A binder for this site has to satisfy two kinds of chemistry at once. The surface is crowded with arginines, which call for acidic partners, yet a smaller cluster of acids on the same face calls for the opposite charge. Between them lie greasy patches of methionine, isoleucine and tryptophan, which favor nonpolar cover. The problem is to decide which binder position answers which demand.

The target is acyl carrier protein phosphodiesterase from Aquisalimonas, possibly one domain of it. Nothing here was measured: the structures and every effect on binding are model predictions.

Target sequence: MNYLAHLYLSDSDDHHRLGNLAGDWIKGRLENHGLPDRVLDGARRHRYVDSASDQHPAMAAARTRLGPDRRRAAGIILDMVNDHFLVRHWDDYADTPLPRFLDDAYGSLERTRALWPTGGERMMERMIRDDWLSSYGDLAIISMALERIAMRMRRDPGLSDTLPLLRREYDTLEAHFHRVMGDLRAQLRPR

The binder is a 63-residue minibinder built from three helices.

Starting binder sequence: MKRLTEKEIFDLLEEIIDEEDDRDVLKFIVDAEIASKVSGSEKSFDEFFEDIEEYLEDYFENR

Predicted starting complex, target first:
């Protein structure tokens, strides 16, 4: 799962939100000394969400739809595409409008700035500054970013030409998103 | 040397991807590109390369 999904599946307290959003930067043992227990709880949920989604049958089916020549990139593509579907279908998953949810979540990150993990500071700053997560509603921004990376590499890891693929597989990937997200929401019941 | 060229940066990133966990490095590159694209400021291009250089520095220090 990607950044918006992790925020959505987080409990609403500032520390749990930080730990869940920033889980990729909290490396090694979660007993990172000096982090509050609720930040570590958030990071633990982040790891559970990623493990549970990666093992989910709907995600296995989604990876198959991308084809065998995208194995290295499939997880990255689907993480972003699932945030796209979460933006698109937000009203099915939350009672709070997306702009208000994001303002609340960005506020949580701002208030916890002293706790931001090393390596994530620049990305979190830009995420808040530019309202980065709202841009996932535009599939073309995702596909253009992937294409620009692929053009710079000598060997394309499977990032090129994604927009025609995602348009062709859109309804199927959307159905798989609803299955995995529905199960995660039911299991975690984020407050 | 003082500043790596775009080609030199991507050559290093591809070498790391070939030897390590492709997903972590690829994810970081893609996030940096999206952040640069969404920013829309003249400084967003420099921020992209600063993010990549900082990532590489941290990567080599922790190996």

In this first baseline, helix 1 faces the target's R152–R155 stretch, helix 2 crosses the greasy center from I76 to W132 and A145, and helix 3 turns acids toward R122 and R126. Each variant is compared with the baseline and replaces it only if predicted to bind better, in which case all its mutations carry forward.

The first variant combines F10→W, F28→M and E50→Y. On helix 1, F10 packs against target I149, R152 and M153; on helix 2, F28 covers M123; on helix 3, E50 forms a salt bridge with R122. The variant is predicted to be a weaker binder than the baseline, which stays. The model cannot place the new side chains reliably, so contacts do not explain the result, though tyrosine at 50 has no negative charge to offer R122.

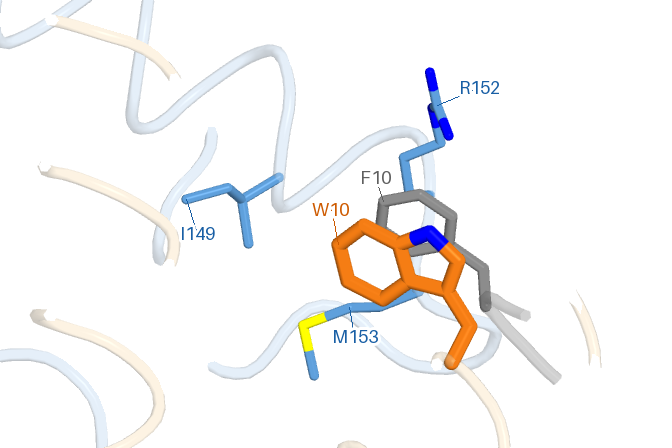
Close-up of F10→W, with the old side chain gray, the new one orange and target residues I149, R152 and M153 blue. These views use one predicted model apiece and draw its polar contacts as dashes; the text goes by what most predictions agree on, which may be fewer bonds.

Next come K27→M, A32→K and F48→N. Binder K27, on helix 2, hydrogen-bonds to target N2 and packs on I76. A32, on the same helix, only grazes M123 and R126, while F48 on helix 3 packs on I149. Per the model, this trio probably lowers affinity for the target by a large margin, and the baseline stands. No dependable pose emerges; one possible cost is the positive charge that K32 brings near R126.

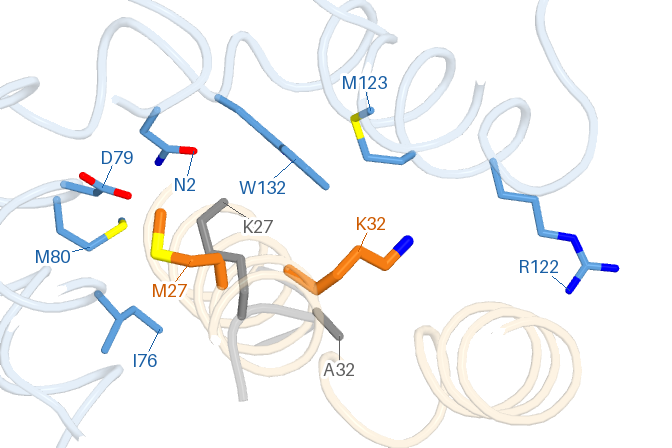
Close-up of K27→M and A32→K, with target residues including N2, I76, M123 and W132.

The next variant carries K27→P, D31→R and A35→V, all on helix 2. K27 has the N2 and I76 contacts just described, D31 hydrogen-bonds to target Y3 and packs on Y3 and W132, and A35 rests on W132. The predicted interface is likely much worse than the baseline's, which is kept. The new contacts are again unresolved, but proline is a poor fit within a helix and may disturb the whole segment.

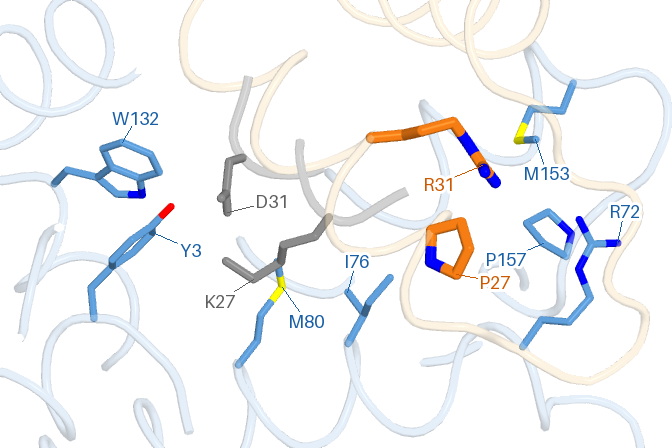
Close-up of K27→P and D31→R, the variant laid onto the earlier pose, with target residues including Y3, I76 and W132.

L26→V, K27→L and D31→I also fall together on helix 2. L26 packs on target I76, M153 and P157; K27 and D31 hold their hydrogen bonds to N2 and Y3. Basically, the set pushes predicted binding sharply downward, so the baseline is unchanged. The modelled pose is too uncertain to read contacts from, but neither leucine nor isoleucine has a side chain that can replace those hydrogen bonds.

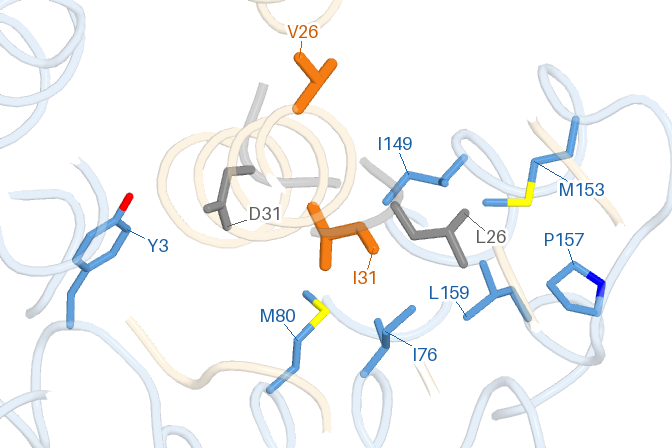
Close-up of D31→I and L26→V, with target residues including Y3, I76, M153 and P157.

Another variant joins K7→E, D31→Q and E54→Y. K7, on helix 1, has no steady contact; D31 keeps its place beside Y3 and W132; E54, on helix 3, pairs with R122. The variant's predicted affinity for the target increases by a large margin. E7 now forms a salt bridge with R154, and Q31 packs on Y3, W132 and Y136 and hydrogen-bonds to Y136, while Y54 finds no steady partner. The pose also shifts, moving E14's salt bridge from R154 to R72. An acid facing an arginine is a likely help, but the gain belongs to the set. All three mutations enter the new baseline.

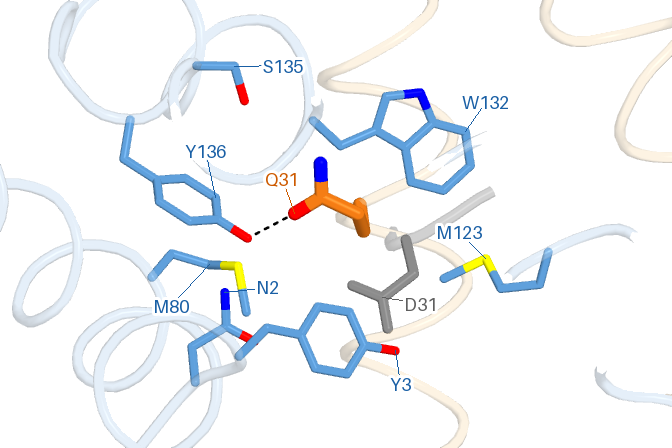
Close-up of D31→Q, with target residues including Y3, W132, S135 and Y136.

On this baseline, the next variant makes E14→Q, A32→L and E33→Q. E14, on helix 1, bridges R72 and packs on M153 and P157. A32 touches W132 only lightly, and E33, on helix 2, packs on A145, R148 and I149 with salt bridges to R148 and R152. The variant is predicted to be about equal to the baseline in binding, so nothing is carried forward. Q14 hydrogen-bonds to the backbone of R154 and R155, L32 covers M123, and Q33 hydrogen-bonds to R152. These contacts may offset the lost charge pairs.

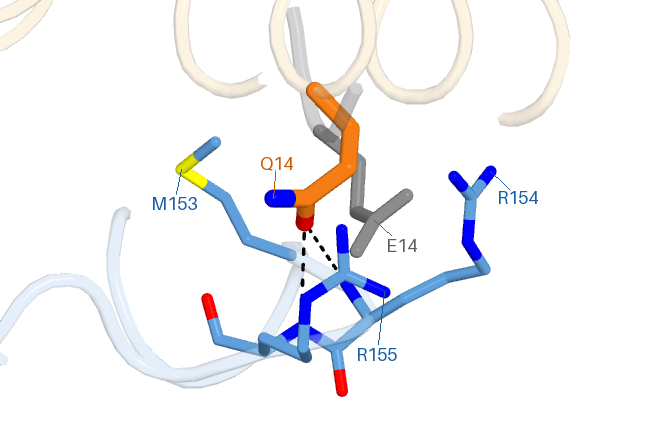
Close-up of E14→Q, the old binder laid onto the new pose, with target residues M153, R154 and R155.

F10→K, D18→Y and E47→D follow. F10 packs on R152 and M153; D18, in the loop after helix 1, forms a salt bridge with R72; E47, on helix 3, barely meets R126. Per the model, these mutations probably lower affinity, and the baseline remains. K10 lies against R154, Y18 packs on R72, R155 and P157, and D47 makes no steady contact. Lysine beside arginine sets like charges together, a plausible penalty.

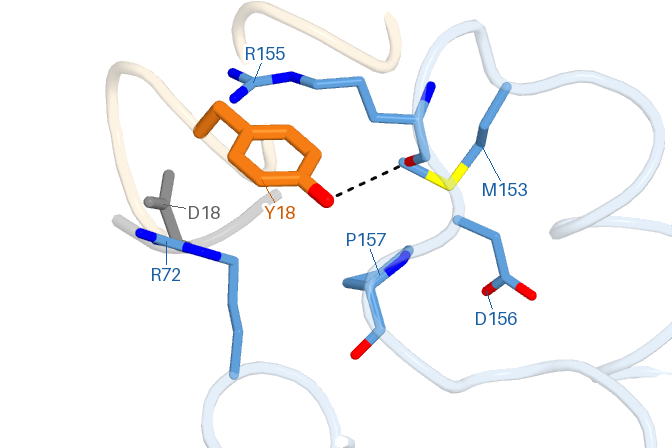
Close-up of D18→Y, the old binder laid onto the new pose, with target residues R72, M153, R155, D156 and P157.

The next variant has three helix 2 mutations: E20→R, F28→D and I34→Q. E20 sits near target D54, a like charge; F28 packs on W25 and M123; I34 packs on S135, I142 and A145. The predicted interface is likely far worse than the baseline's, which holds. R20 gains no steady contact, and Q34 hydrogen-bonds to S135. D28 hydrogen-bonds to Y3 but lies close to acidic D24, so repulsion there may contribute.

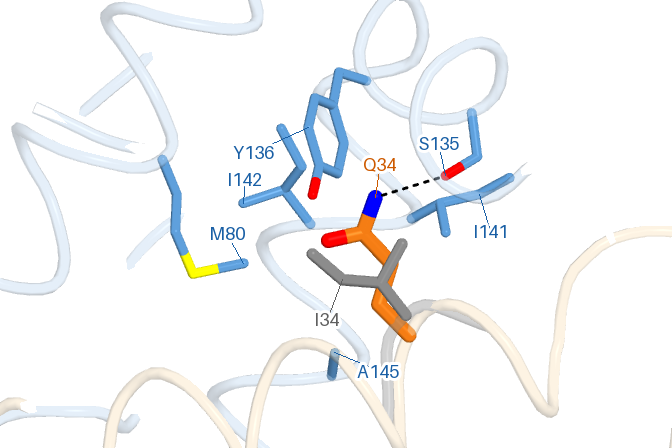
Close-up of I34→Q, with target residues including S135, Y136, I142 and A145.

E14→S, V30→S and D51→E come next. E14 bridges R72, V30 on helix 2 packs on I76, M80, L146 and I149, and D51 on helix 3 bridges R126. Basically, this variant pushes predicted binding far downward, leaving the baseline in place. S14 hydrogen-bonds to the backbone of R154, S30 keeps only M80, and E51 packs on R122 without the salt bridge. Small, polar serine probably covers the greasy patch poorly.

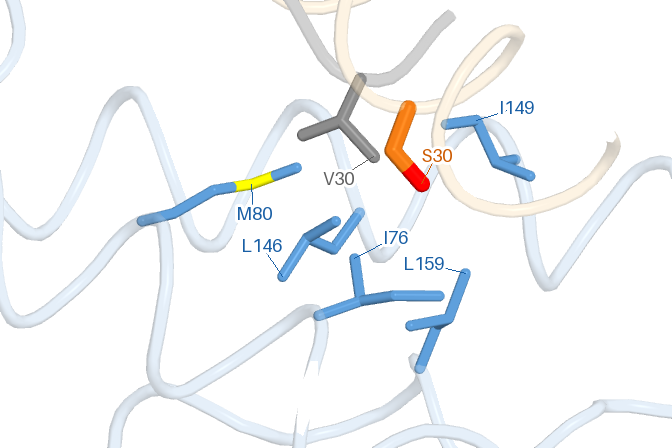
Close-up of V30→S, with target residues I76, M80, L146, I149 and L159.

Another set is E33→K, A35→V and Y55→W. E33 bridges R148 and R152, A35 packs on W132, and Y55 on helix 3 packs on G119. The variant's affinity for the target is predicted to decrease greatly, so the baseline stays. K33 still packs on A145, R148 and I149, V35 adds D130 to W132, and W55 only brushes W25 and G119. K33 places a positive charge against R148, a likely source of repulsion.

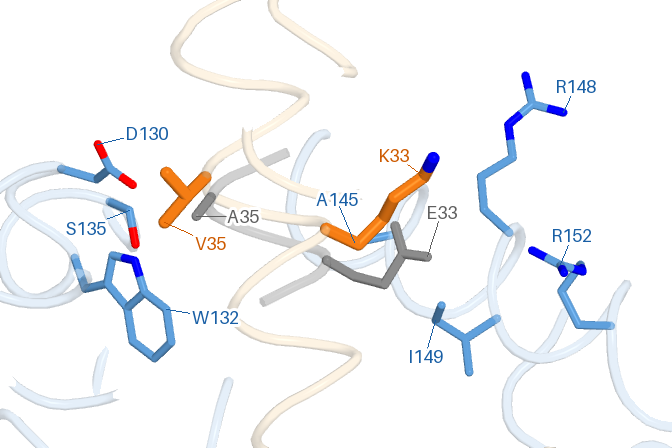
Close-up of E33→K and A35→V, with target residues including W132, A145, R148 and R152.

K27→Y, F28→L and V30→Y return to helix 2. In this baseline, binder K27 forms salt bridges with D50 and D79, F28 covers W25 and M123, and V30 has its four greasy contacts. The variant is predicted to be a far weaker binder than the baseline, which is retained. Y27 hydrogen-bonds to D79, L28 packs on W25, M123 and W132, and Y30 packs on M80, I142, A145 and L146. Losing lysine's charge beside two acids may matter.

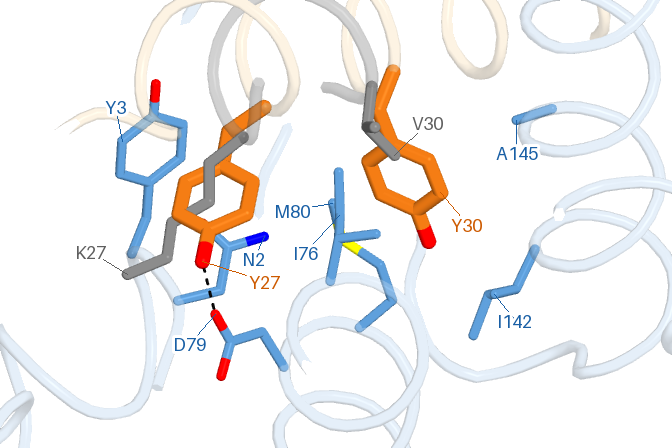
Close-up of K27→Y and V30→Y, with target residues including Y3, I76, D79, M80 and A145.

The next variant places tyrosine at three sites: F10→Y, D18→Y and F45→Y. F10 packs on R152 and M153, D18 bridges R72, and F45, on helix 3, packs on R152. Per the model, the set probably lowers affinity by a wide margin, and the baseline is kept. Y10 retains its contacts, Y18 packs on R72, R155 and P157, and Y45 scarcely reaches R148 and R152. The loss of D18's charge opposite R72 is one plausible cost.

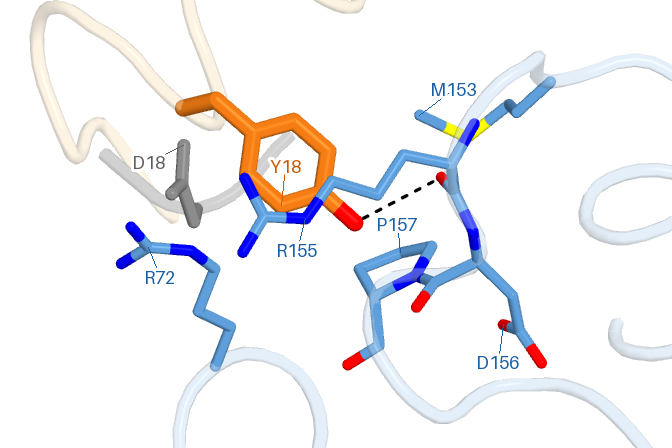
Close-up of D18→Y, the old binder laid onto the new pose, with target residues R72, M153, R155, D156 and P157.

E7→Y and E15→R on helix 1 are joined by F28→W on helix 2. E7 bridges R154, E15 lies at the edge of R72, and F28 packs on W25 and M123. The predicted interface is likely far worse than the baseline's, which stands. With no trustworthy pose, the contacts cannot say why, though Y7 gives up the charge that paired with R154.

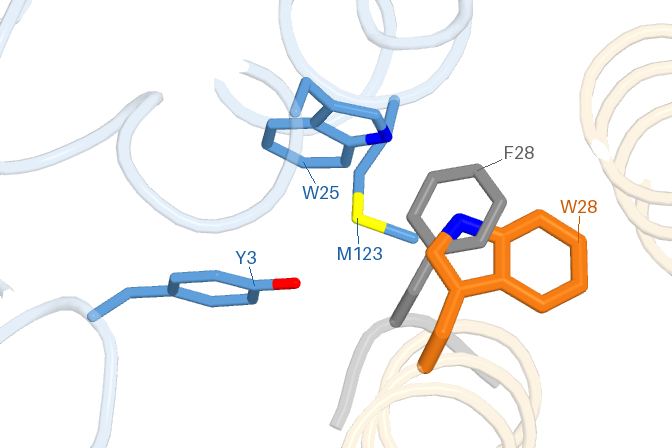
Close-up of F28→W, with target residues Y3, W25 and M123.

Three more helix 2 mutations are V30→I, E33→Q and K37→I. V30 packs on I76, M80, L146 and I149; E33 packs on A145, R148 and I149 and bridges R148 and R152; K37 packs on M144 but sits near R148, a like charge. Basically, the variant pushes predicted binding upward. I30 keeps I76, M80 and L146, Q33 keeps its packing without the salt bridges, and I37 packs on I141, M144, A145 and R148. Replacing a lysine near arginine with a greasy side chain probably helps, though the three are not separated. All join the baseline.

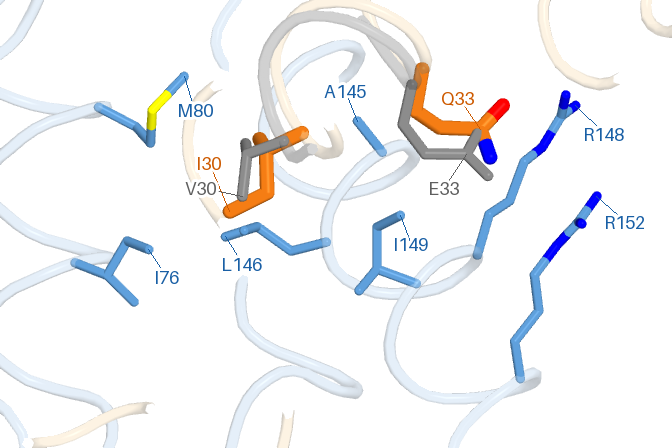
Close-up of V30→I and E33→Q, with target residues including I76, M80, A145 and R148.

From this baseline, the next variant combines E14→Q, A32→L and E50→D. E14 bridges R72 and R155, A32 packs on W132, and E50 has no steady contact. The variant's affinity for the target is predicted to decrease, so the baseline is unchanged. Q14 hydrogen-bonds to the backbone of R154 and R155, L32 covers M123, and D50's backbone hydrogen-bonds to R122. The lost salt bridges may weigh here, but the same changes at 14 and 32 came out level in other company.

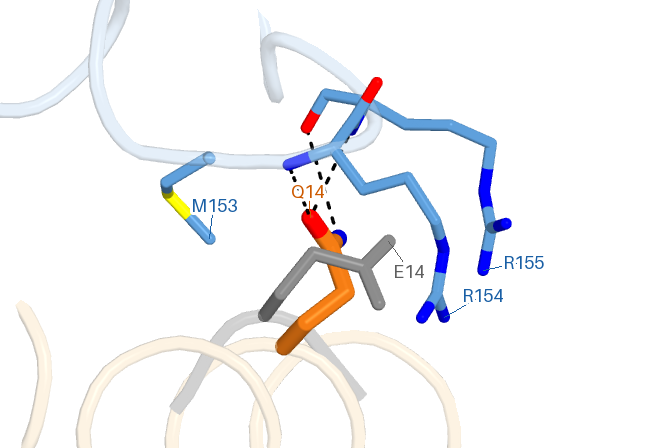
Close-up of E14→Q, the old binder laid onto the new pose, with target residues M153, R154 and R155.

F28→N, A32→L and D58→N follow. F28 packs on Y3, W25 and M123, A32 on W132, and D58, on helix 3, touches nothing steadily. The variant is predicted to be a weaker binder than the baseline, which remains. N28 hydrogen-bonds to Y3 and D24, L32 covers M123, and N58 packs on G119. Polar asparagine is probably a poorer cover than phenylalanine for this aromatic and greasy pocket.

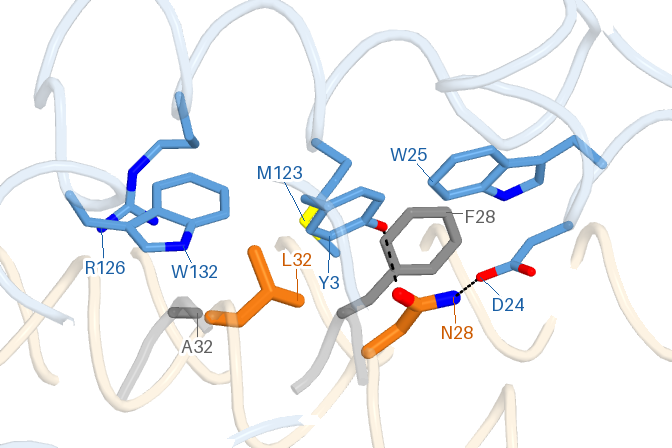
Close-up of F28→N and A32→L, with target residues including Y3, D24, W25, M123 and W132.

The next set is E6→D, R23→K and L26→R. E6, on helix 1, bridges R152; R23, on helix 2, bridges D54 and D79 and packs on G75 and I76; L26 packs on I76. Per the model, the set probably lowers affinity severely, and the baseline holds. The new side chains cannot be placed with confidence, but a charged arginine is an unlikely substitute for leucine against I76.

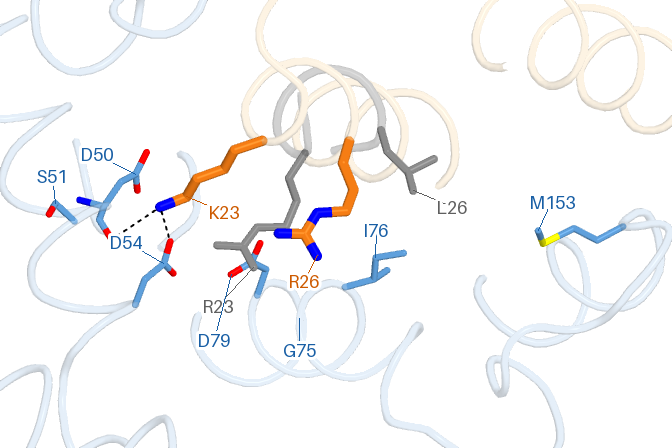
Close-up of R23→K and L26→R, with target residues including D54, G75, I76 and D79.

Last come Q31→W, E47→L and Y59→R. Q31 packs on Y3, W132 and Y136 and hydrogen-bonds to Y136 and the backbone of W132; E47 barely meets R126; Y59, on helix 3, packs on the target's own K27. The predicted interface is likely worse than the baseline's. W31 adds L133 but loses the bond to W132's backbone, L47's backbone hydrogen-bonds to R122, and R59 finds no steady contact. Arginine near the target's lysine is a likely mismatch.

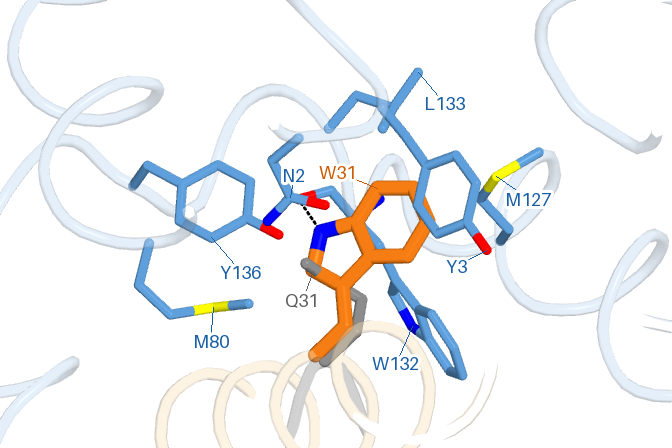
Close-up of Q31→W, with target residues including Y3, W132, L133 and Y136.

The best design is therefore the baseline carrying K7→E, D31→Q, E54→Y, V30→I, E33→Q and K37→I, predicted to bind far better than the starting design.

Final binder sequence: MKRLTEEEIFDLLEEIIDEEDDRDVLKFIIQAQIASIVSGSEKSFDEFFEDIEYYLEDYFENR

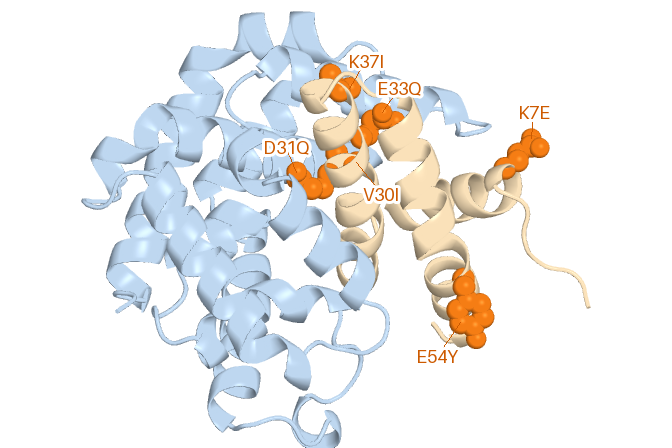
The whole final complex, target pale blue and binder pale orange, with side chains that differ from the start as orange spheres.

What the predictions favor is a binder that sorts its chemistry by position. Helix 1 and the loop after it want acids facing arginines: E6 toward R152, E14 toward R72 and R155, D18 toward R72. Glutamine at 14 is less clear, level in one set and worse in another. F10 wants to stay phenylalanine, since tryptophan, lysine and tyrosine all appear in losing sets. Early helix 2 wants the reverse charge, with R23 and K27 facing D54 and D79; all four replacements tried at 27 accompany large losses. Along the rest of that helix, L26, I30, I34 and I37 supply greasy cover, F28 fills the pocket around W25 and M123, and Q31 combines packing with hydrogen bonds near Y136. At 33, glutamine is tolerated where lysine accompanies a large loss. The things to avoid are positive charge beside the arginines, acid beside D24, and polar or small side chains over the greasy center. Because mutations were always made in threes, these are leanings for each position, not isolated effects.